# Antibody Fv substitutions against a Bacillales PCI domain-containing protein

The target is a PCI domain-containing protein from Bacillales: MEKELLYQRVQSMIISSAKKPKYSALSTVKIADLFGVKPDIIEDMLQELINEGRLRKDKLTEAPNYEVYSLP

The starting Fv, with heavy chain (HC) and light chain (LC) each numbered sequentially, is: VH: EVQLVESGGGLVQPGGSLRLSCAASGFTDSNYYSHWVRQAPGKGLEWVAYIRPSKGYIYYADSVKGRFTISADTSKNTAYLQMNSLRAEDTAVYYCARIDLDPTGGFYYYIELEYWGQGTLVTVSS VL: DIQMTQSPSSLSASVGDRVTITCRASQSVGRYLAWYQQKPGKAPKLLIYSASILQSGVPSRFSGSRSGTDFTLTISSLQPEDFATYYCQQGFYLQETFGQGTKVEIK

Folding the sequences together gives this model.
Amino acid sequence: MEKELLYQRVQSMIISSAKKPKYSALSTVKIADLFGVKPDIIEDMLQELINEGRLRKDKLTEAPNYEVYSLP
Amino acid sequence: EVQLVESGGGLVQPGGSLRLSCAASGFTDSNYYSHWVRQAPGKGLEWVAYIRPSKGYIYYADSVKGRFTISADTSKNTAYLQMNSLRAEDTAVYYCARIDLDPTGGFYYYIELEYWGQGTLVTVSS
Amino acid sequence: DIQMTQSPSSLSASVGDRVTITCRASQSVGRYLAWYQQKPGKAPKLLIYSASILQSGVPSRFSGSRSGTDFTLTISSLQPEDFATYYCQQGFYLQETFGQGTKVEIK
């Protein structure tokens, strides 16, 4: 719904990760369905959070090369 | 210059089928949304469906779900609306509309219908 | 589903008048609200997106604002070419919705 709710959800997913360093692969379609919003809204909000320095996005080097999110 | 041209409208009986096309020209990218929006005579705008071919996102208005199918052929830069089981309430001018996305140009992603075609009339009548 | 309620449904105005049209969302859509102008027999034209951002090529007499779930389109000094029907649209939820429209007519 709102960018702060999205951030809190993503932050929780990353913090819950057993990985070190912590990261999470996100499905924008699943998140969009969860919030009942268009997937491009989720993409827009995630990009805003990245631009603000609140999230990082990387692409894993191993196939299938998932995009993953972490906290800075 | 960017252009959208709808075709395939016409008169059809209830229960019939039509396929609308939206040919796009002047667009440089396959990263876009294509929408169908309809307007019944003397009425307001009603969203029908959208597709984002690069991501595979497809969504329908509840009023057409199960009867209409949106698709795209990116090699022809054309979107389609297959309309089945047509009803009198589907009578409308059908517009295609499109959003170009540019995440790298310093712009945010937006949900807005920037480009529109001229519309094609579908009449469902006995 | 979300309802987008425009008011008024129609208005009569003279060239030079300040015109205000409102759109209320039944629940939050954030900033994801657009305004369109449509003239008879023509496709709609995007005026405002993201609640308040003026689309390229649209005259500066058009402006948009947001207060919570209430959105306003303002024409500061109505021109002859501005007589048209105006629609708001939310693109936030999966089911996109338009307001019912506001017709601006010559007084």
């Amino acid at each position: 719904m709102e960018k702060e709710l999205l951030y809190q959800r993503v932050q929780s997913m990353i913090i819950s990760s057993a990985k070190k360093p912590k990261y999470s692969a996100l499905s924008t379609v699943k998140i969009a369905d969860l919030f009942g919003v268009k997937p491009d809204i989720i993409e827009d909000m995630l990009q805003e959070l990245i631009n603000e320095g609140r999230l990082r996005k990387d692409k894993l080097t191993e196939a299938p090369n998932y995009e993953v999110y972490s906290l800075p | 210059e960017v252009q959208l041209v709808e075709s395939g409208g016409g008169l059809v009986q209830p229960g019939g089928s039509l396929r609308l096309s939206c040919a796009a020209s002047g667009f440089t990218d396959s990263n876009y949304y294509s929408h169908w929006v309809r307007q019944a005579p003397g009425k307001g705008l009603e969203w029908v469906a959208y597709i984002r071919p690069s991501k595979g996102y497809i969504y329908y208005a509840d009023s057409v779900k199960g009867r209409f199918t949106i698709s795209a052929d990116t090699s022809k830069n054309t979107a389609y609306l297959q309309m089945n089981s047509l009803r009198a309430e589907d009578t409308a001018v059908y517009y295609c509309a499109r959003i170009d996305l540019d995440p790298t140009g310093g712009f945010y992603y937006y949900i807005e219908l920037e480009y529109w075609g001229q519309g094609t009339l579908v009449t469902v009548s006995s | 589903d979300i309802q987008m309620t425009q008011s008024p449904s129609s208005l009569s105005a003279s060239v030079g008048d300040r015109v205000t049209i409102t759109c209320r969302a039944s629940q939050s859509v954030g900033r994801y609200l657009a305004w369109y102008q449509q003239k008879p027999g023509k496709a709609p034209k995007l005026l405002i997106y993201s609640a308040s951002i003026l689309q390229s090529g649209v005259p500066s007499r058009f402006s948009g604002s947001r207060s919570g779930t209430d959105f306003t389109l303002t024409i500061s000094s109505l021109q002859p070419e501005d007589f048209a029907t105006y629609y708001c649209q939310q693109g936030f939820y999966l089911q996109e919705t338009f307001g019912q429209g506001t017709k601006v007519e010559i007084k």

All structures and binding effects described here are computed, not measured.

Trial 1. LC Gly91Tyr is predicted to be tolerated, ranking about level with the starting design. Like the glycine, the tyrosine in CDR-L3 only grazes target Lys38 and Ile41, so the added ring finds little to do. Elsewhere, HC Arg52 moves its salt bridge from target Glu43 to Asp40. The starting design remains the running best.

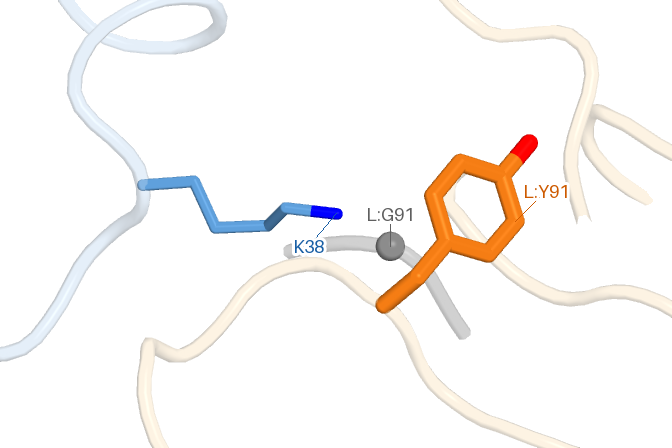
LC Gly91Tyr near target Lys38, with the old residue in gray, the new one in orange and the target in blue. Here and below, any dashes link polar atoms that lie close in one sampled model; some don't hold up in repeat predictions, and the text doesn't count them.

Trial 2. HC Tyr50Gln leaves predicted binding essentially unchanged. The CDR-H2 tyrosine lies against target Lys38, whereas the glutamine hydrogen-bonds to it. An amide is a reasonable partner for lysine, and the polar contact appears to compensate for the lost ring without surpassing it. Tyr50 stays.

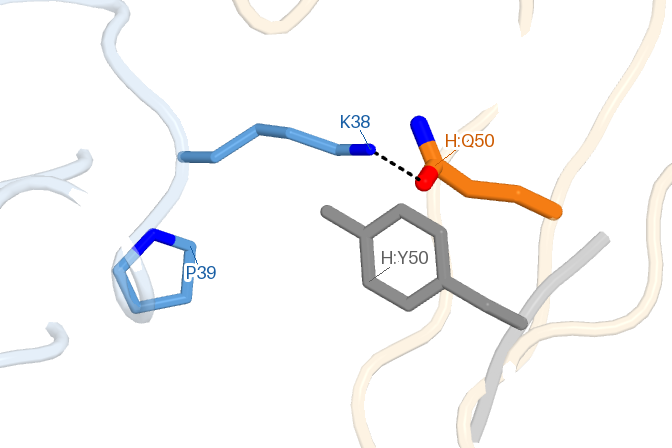
HC Tyr50Gln with target Lys38 and Pro39.

Trial 3. LC Tyr93Phe is predicted to improve binding and becomes the running best. Without the hydroxyl, this CDR-L3 ring keeps its contact with target Val37 and also reaches Gly36, a nonpolar stretch of loop that plausibly suits phenylalanine. HC Tyr59 gains a hydrogen bond to target Asp33, and LC Gly91 a backbone hydrogen bond to target Lys38. These changes come at the expense of the salt bridges from LC Arg31 to target Asp44 and Glu48.

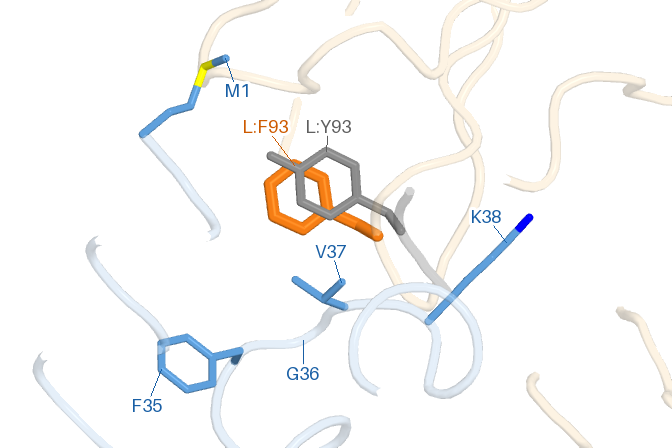
LC Tyr93Phe with target Met1, Phe35, Gly36, Val37 and Lys38.

Trial 4. LC Phe92Val ranks about the same as the running best and is not kept. Phenylalanine covers a hydrophobic patch formed by target Val37, Ile41 and Met45. Valine reaches only Val37 but preserves the backbone hydrogen bond with target Lys38. New contacts between LC Ser28 and target Met1 and Glu2 may offset the reduced coverage.

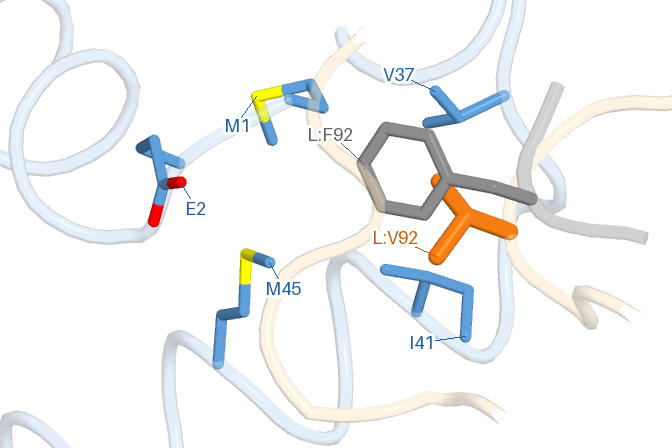
LC Phe92Val with target Met1, Glu2, Val37, Ile41 and Met45.

Trial 5. LC Tyr32Gly is predicted to diminish binding. The CDR-L1 tyrosine rests on target Ile41, and glycine, having no side chain, makes no lasting contact. Uncovering this hydrophobic helix residue is a likely cause, although HC Tyr59 also loses its hydrogen bond to target Asp33. Tyr32 is retained.

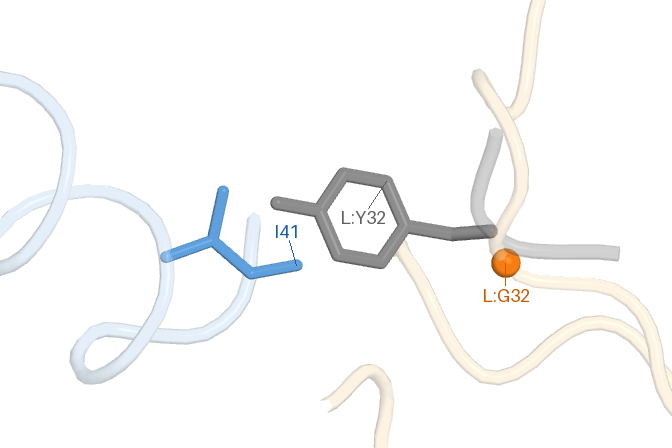
LC Tyr32Gly with target Ile41.

Trial 6. HC Tyr59Lys + LC Phe93Glu + LC Glu96Gln is predicted to be severely damaging and is discarded. In the running best, HC Tyr59 hydrogen-bonds to target Asp33, LC Phe93 lies against target Gly36 and Val37, and LC Glu96 forms a salt bridge with target Lys38. The variant cannot be placed reliably on the target. Putting a charge against the nonpolar loop and neutralizing the partner of Lys38 are both plausible costs, but the substitutions cannot be judged separately.

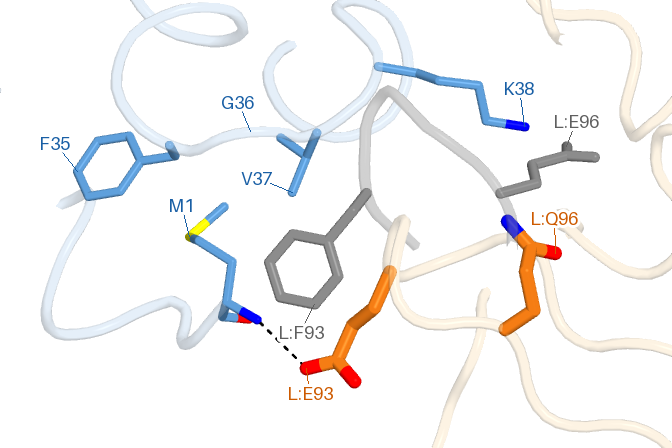
LC Phe93Glu and LC Glu96Gln with target Met1, Phe35, Gly36, Val37 and Lys38.

Trial 7. HC Tyr57Glu + HC Tyr109Pro + LC Phe92Tyr ranks far worse, leaving the running best in place. Beforehand, HC Tyr57 contacts target Pro39 and Asp40 and hydrogen-bonds to Glu43, HC Tyr109 touches target Asp40, and LC Phe92 covers the hydrophobic patch. No dependable binding geometry emerges afterward. Glutamate may be repelled by the nearby target acids, and proline may distort CDR-H3, though neither effect is isolated.

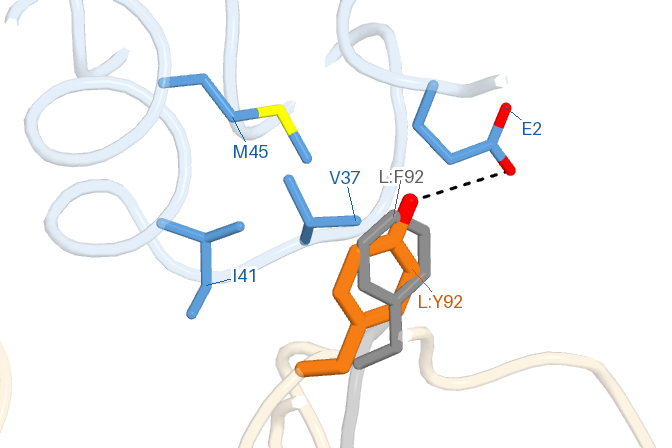
LC Phe92Tyr with target Glu2, Val37, Ile41 and Met45.

Trial 8. HC Tyr33Lys + HC Phe107Leu + HC Tyr109His is predicted to boost binding, and all three substitutions are carried forward. Their own contacts do not explain the gain. Lys33 in CDR-H1 only brushes target Asp40, to which the tyrosine hydrogen-bonded. In CDR-H3, Leu107 gives up a marginal contact with target Asp44, and His109 no longer touches Asp40.

The benefit may instead come from a resettling of the interface. HC Tyr50 now hydrogen-bonds to target Asp40, HC Tyr110 hydrogen-bonds to target Lys38, and HC Arg52 regains its salt bridge with target Glu43. Added positive charge may also suit this acidic surface, but no single substitution can be credited.

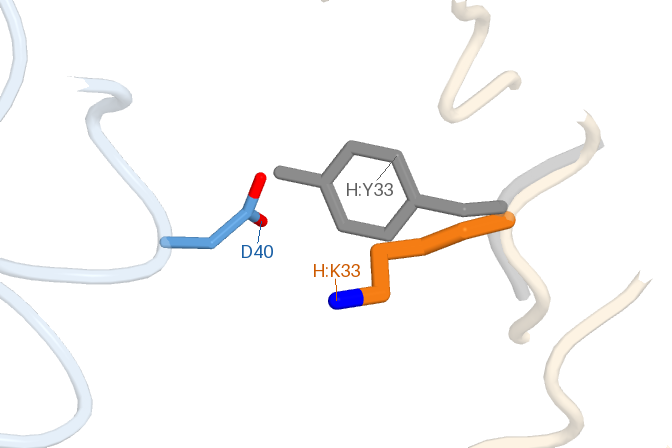
HC Tyr33Lys with target Asp40, the previous binder superposed on the new pose.

Trial 9. With LC Tyr32Lys, the Fv is predicted to bind much more weakly. By now the tyrosine lies across target Ile41, Asp44 and Met45 and hydrogen-bonds to Asp44. Lysine might seem a match for that acid, yet the variant yields no trustworthy model of the complex. Together with the glycine result, this suggests that the position needs a broad ring over the helix, which charge cannot replace. Tyr32 stays.

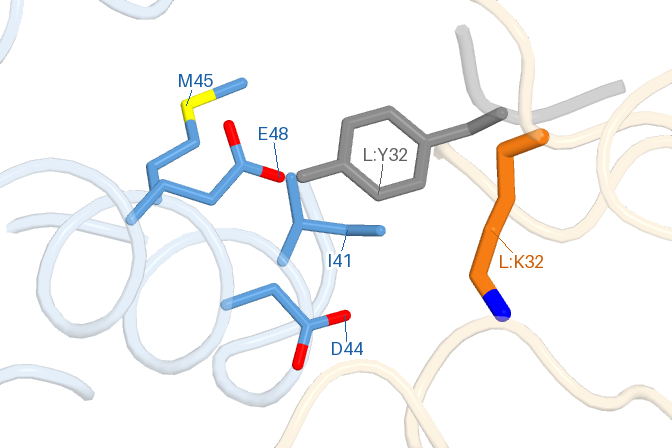
LC Tyr32Lys with target Ile41, Asp44, Met45 and Glu48.

Trial 10. LC Leu94Asn has little effect on predicted binding and is not adopted. Asparagine loses the leucine's packing against target Gly36, Val37 and Lys38 but keeps the backbone hydrogen bond with Gly36, while HC Tyr50 regains contact with target Lys38. A hydrophobic side chain therefore seems dispensable at this CDR-L3 position.

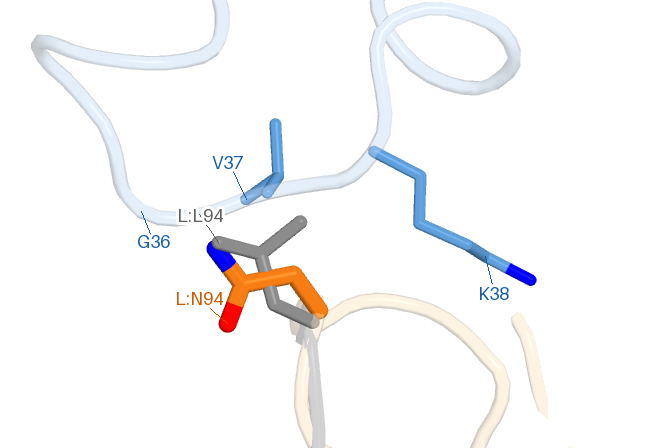
LC Leu94Asn with target Gly36, Val37 and Lys38.

Trial 11. HC Lys55Leu + HC Tyr57Phe + HC Tyr110Trp is predicted to impair binding greatly, and the running best stands. The set removes a positive charge at the edge of target Glu43, the hydroxyl that bonds to Glu43, and the hydroxyl that bonds to target Lys38. It also enlarges a ring that sits against target Asp40 and Ile41. Lost polar contacts or crowding could be responsible, but the modelled complex is too uncertain to tell.

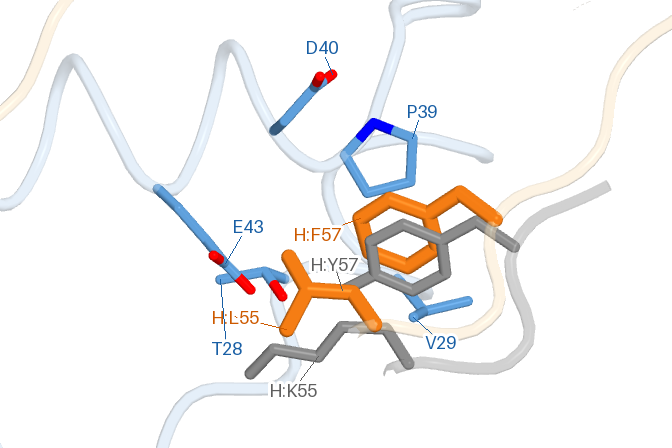
HC Tyr57Phe and HC Lys55Leu with target Thr28, Val29, Pro39, Asp40 and Glu43.

Trial 12. HC Tyr57Trp + LC Phe92His ranks better and becomes the running best. Tryptophan forgoes the hydrogen bond to target Glu43, but its larger ring keeps Val29, Pro39 and Asp40 covered and extends to Thr28. Histidine leaves target Glu2, Ile41 and Met45, stays on Val37, and both contacts Met1 and hydrogen-bonds to its backbone. The main chain at LC position 92 also re-forms its hydrogen bond with target Lys38.

Elsewhere, HC Lys33 forms a salt bridge with target Asp40, and LC Ser28 bonds to the backbone of target Met1. Broader packing and a better anchored target N-terminus may both contribute, in unknown proportions.

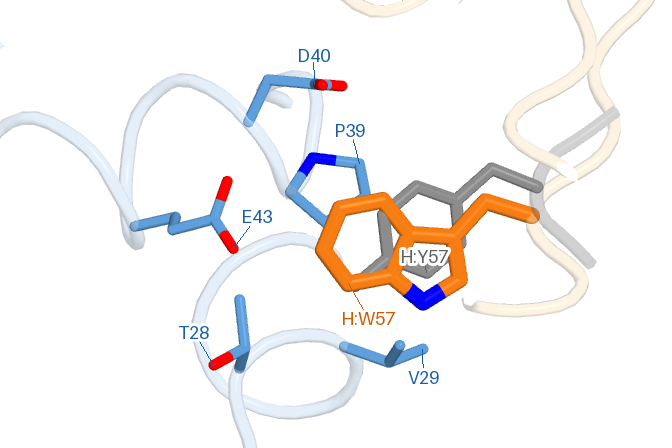
HC Tyr57Trp with target Thr28, Val29, Pro39, Asp40 and Glu43.

Trial 13. LC Leu94Lys is predicted to be advantageous and is carried forward. Lysine keeps the backbone hydrogen bond with target Gly36, and its long aliphatic stem still lies along Gly36 and Val37, though no longer Lys38. Its charged tip adds a salt bridge with target Asp33. Neither leucine nor asparagine offers that pairing, making it the likely source of the gain. HC Trp57 loses its contact with target Thr28.

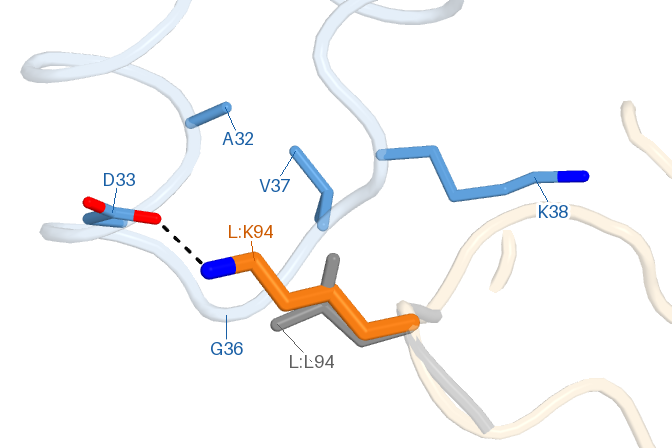
LC Leu94Lys with target Ala32, Asp33, Gly36, Val37 and Lys38.

Trial 14. HC Ser30Arg + HC Pro103Lys + HC Leu107Phe is predicted to be tolerated, without displacing the running best. HC positions 30 and 103 make no persistent target contact before or after, and position 107 trades a glancing contact with target Asp44 for one with Asn51. Positive charge seems to add little when it has no partner within reach.

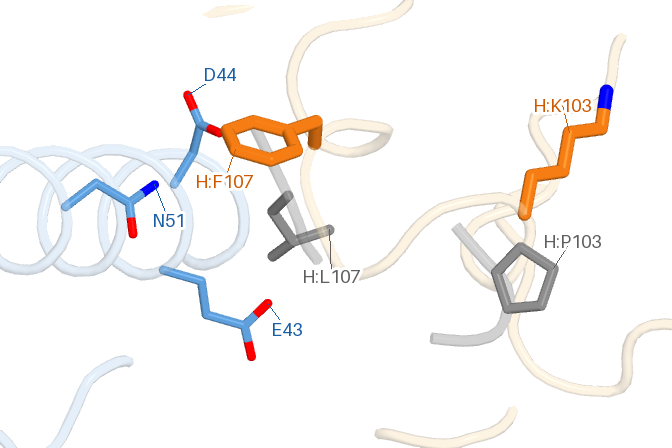
HC Leu107Phe and HC Pro103Lys with target Glu43, Asp44 and Asn51.

Trial 15. The variant carrying LC His92Tyr + LC Lys94Leu is predicted to bind more weakly and is set aside. Tyrosine keeps the histidine's hydrogen bonds but shifts its packing from target Met1 toward Ile41. Leucine loses the salt bridge with target Asp33 and the backbone bond with Gly36. LC Ser28 and LC Arg66 also lose their polar contacts with the target N-terminus. Given trial 13, restoring leucine probably accounts for some of the decline, while the tyrosine's share is unresolved.

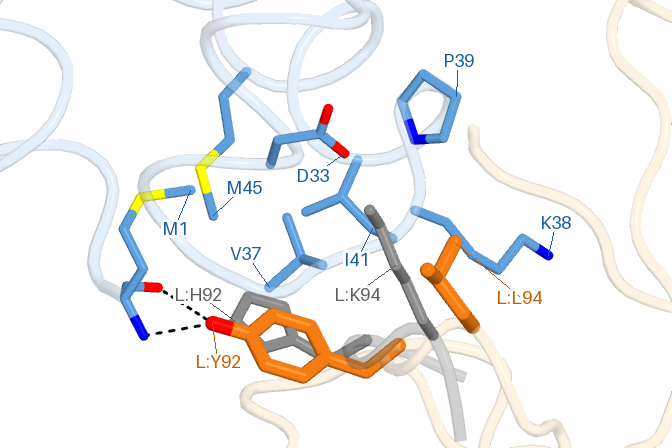
LC His92Tyr and LC Lys94Leu with target Met1, Asp33, Val37, Lys38, Pro39, Ile41 and Met45.

Trial 16. HC Lys55Arg + HC Tyr108Trp ranks level with the running best and is not kept. Arginine reproduces the salt bridge that the CDR-H2 lysine now makes with target Glu43. Tryptophan in CDR-H3 reaches target Gln47, where tyrosine had no stable contact, but this peripheral addition brings no evident benefit.

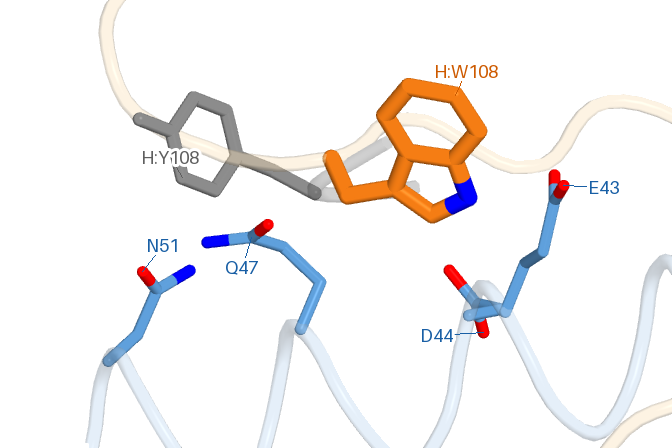
HC Tyr108Trp with target Glu43, Asp44, Gln47 and Asn51.

The best design overall is that of trial 13, carrying HC Tyr33Lys + Tyr57Trp + Phe107Leu + Tyr109His and LC Phe92His + Tyr93Phe + Leu94Lys. It ranks far better than the start, and its interface is predicted with moderate confidence.

Its sequence is: VH: EVQLVESGGGLVQPGGSLRLSCAASGFTDSNYKSHWVRQAPGKGLEWVAYIRPSKGWIYYADSVKGRFTISADTSKNTAYLQMNSLRAEDTAVYYCARIDLDPTGGLYHYIELEYWGQGTLVTVSS VL: DIQMTQSPSSLSASVGDRVTITCRASQSVGRYLAWYQQKPGKAPKLLIYSASILQSGVPSRFSGSRSGTDFTLTISSLQPEDFATYYCQQGHFKQETFGQGTKVEIK

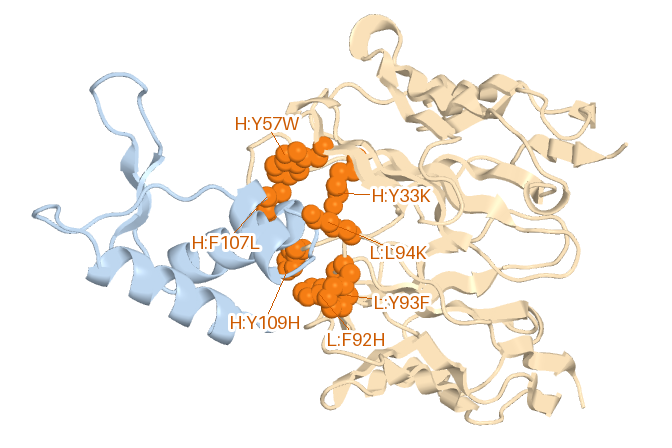
The final complex, with the target in pale blue, the binder in pale orange and side chains that differ from the start as orange spheres.

The predictions favor a binder that holds the target's Gly36–Lys38 loop through CDR-L3 backbone hydrogen bonds and surrounds target Lys38 with an acid at LC 96 and polar groups such as the HC Tyr110 hydroxyl. Aromatic rings suit the nonpolar surfaces: LC Tyr32 on target Ile41 and Met45, LC Phe93 on Val37, and HC Trp57 on Val29 and Pro39. LC position 92 accepts smaller residues, and histidine there engages target Met1, although its benefit, like that of Trp57, is seen only in combination.

Positive side chains are favored where they reach a specific acid: LC Lys94 at target Asp33, HC Lys33 and Arg52 at Asp40, HC Arg52 and Lys55 at Glu43, LC Arg31 at Asp44 and Glu48, and LC Arg66 at Glu2. Added charge or bulk at the periphery offers little. The predictions argue most clearly against replacing LC Tyr32 with glycine or lysine. On the weaker evidence of combined substitutions, they also disfavor acids at HC 57 or LC 93 and removal of the polar partners of target Lys38.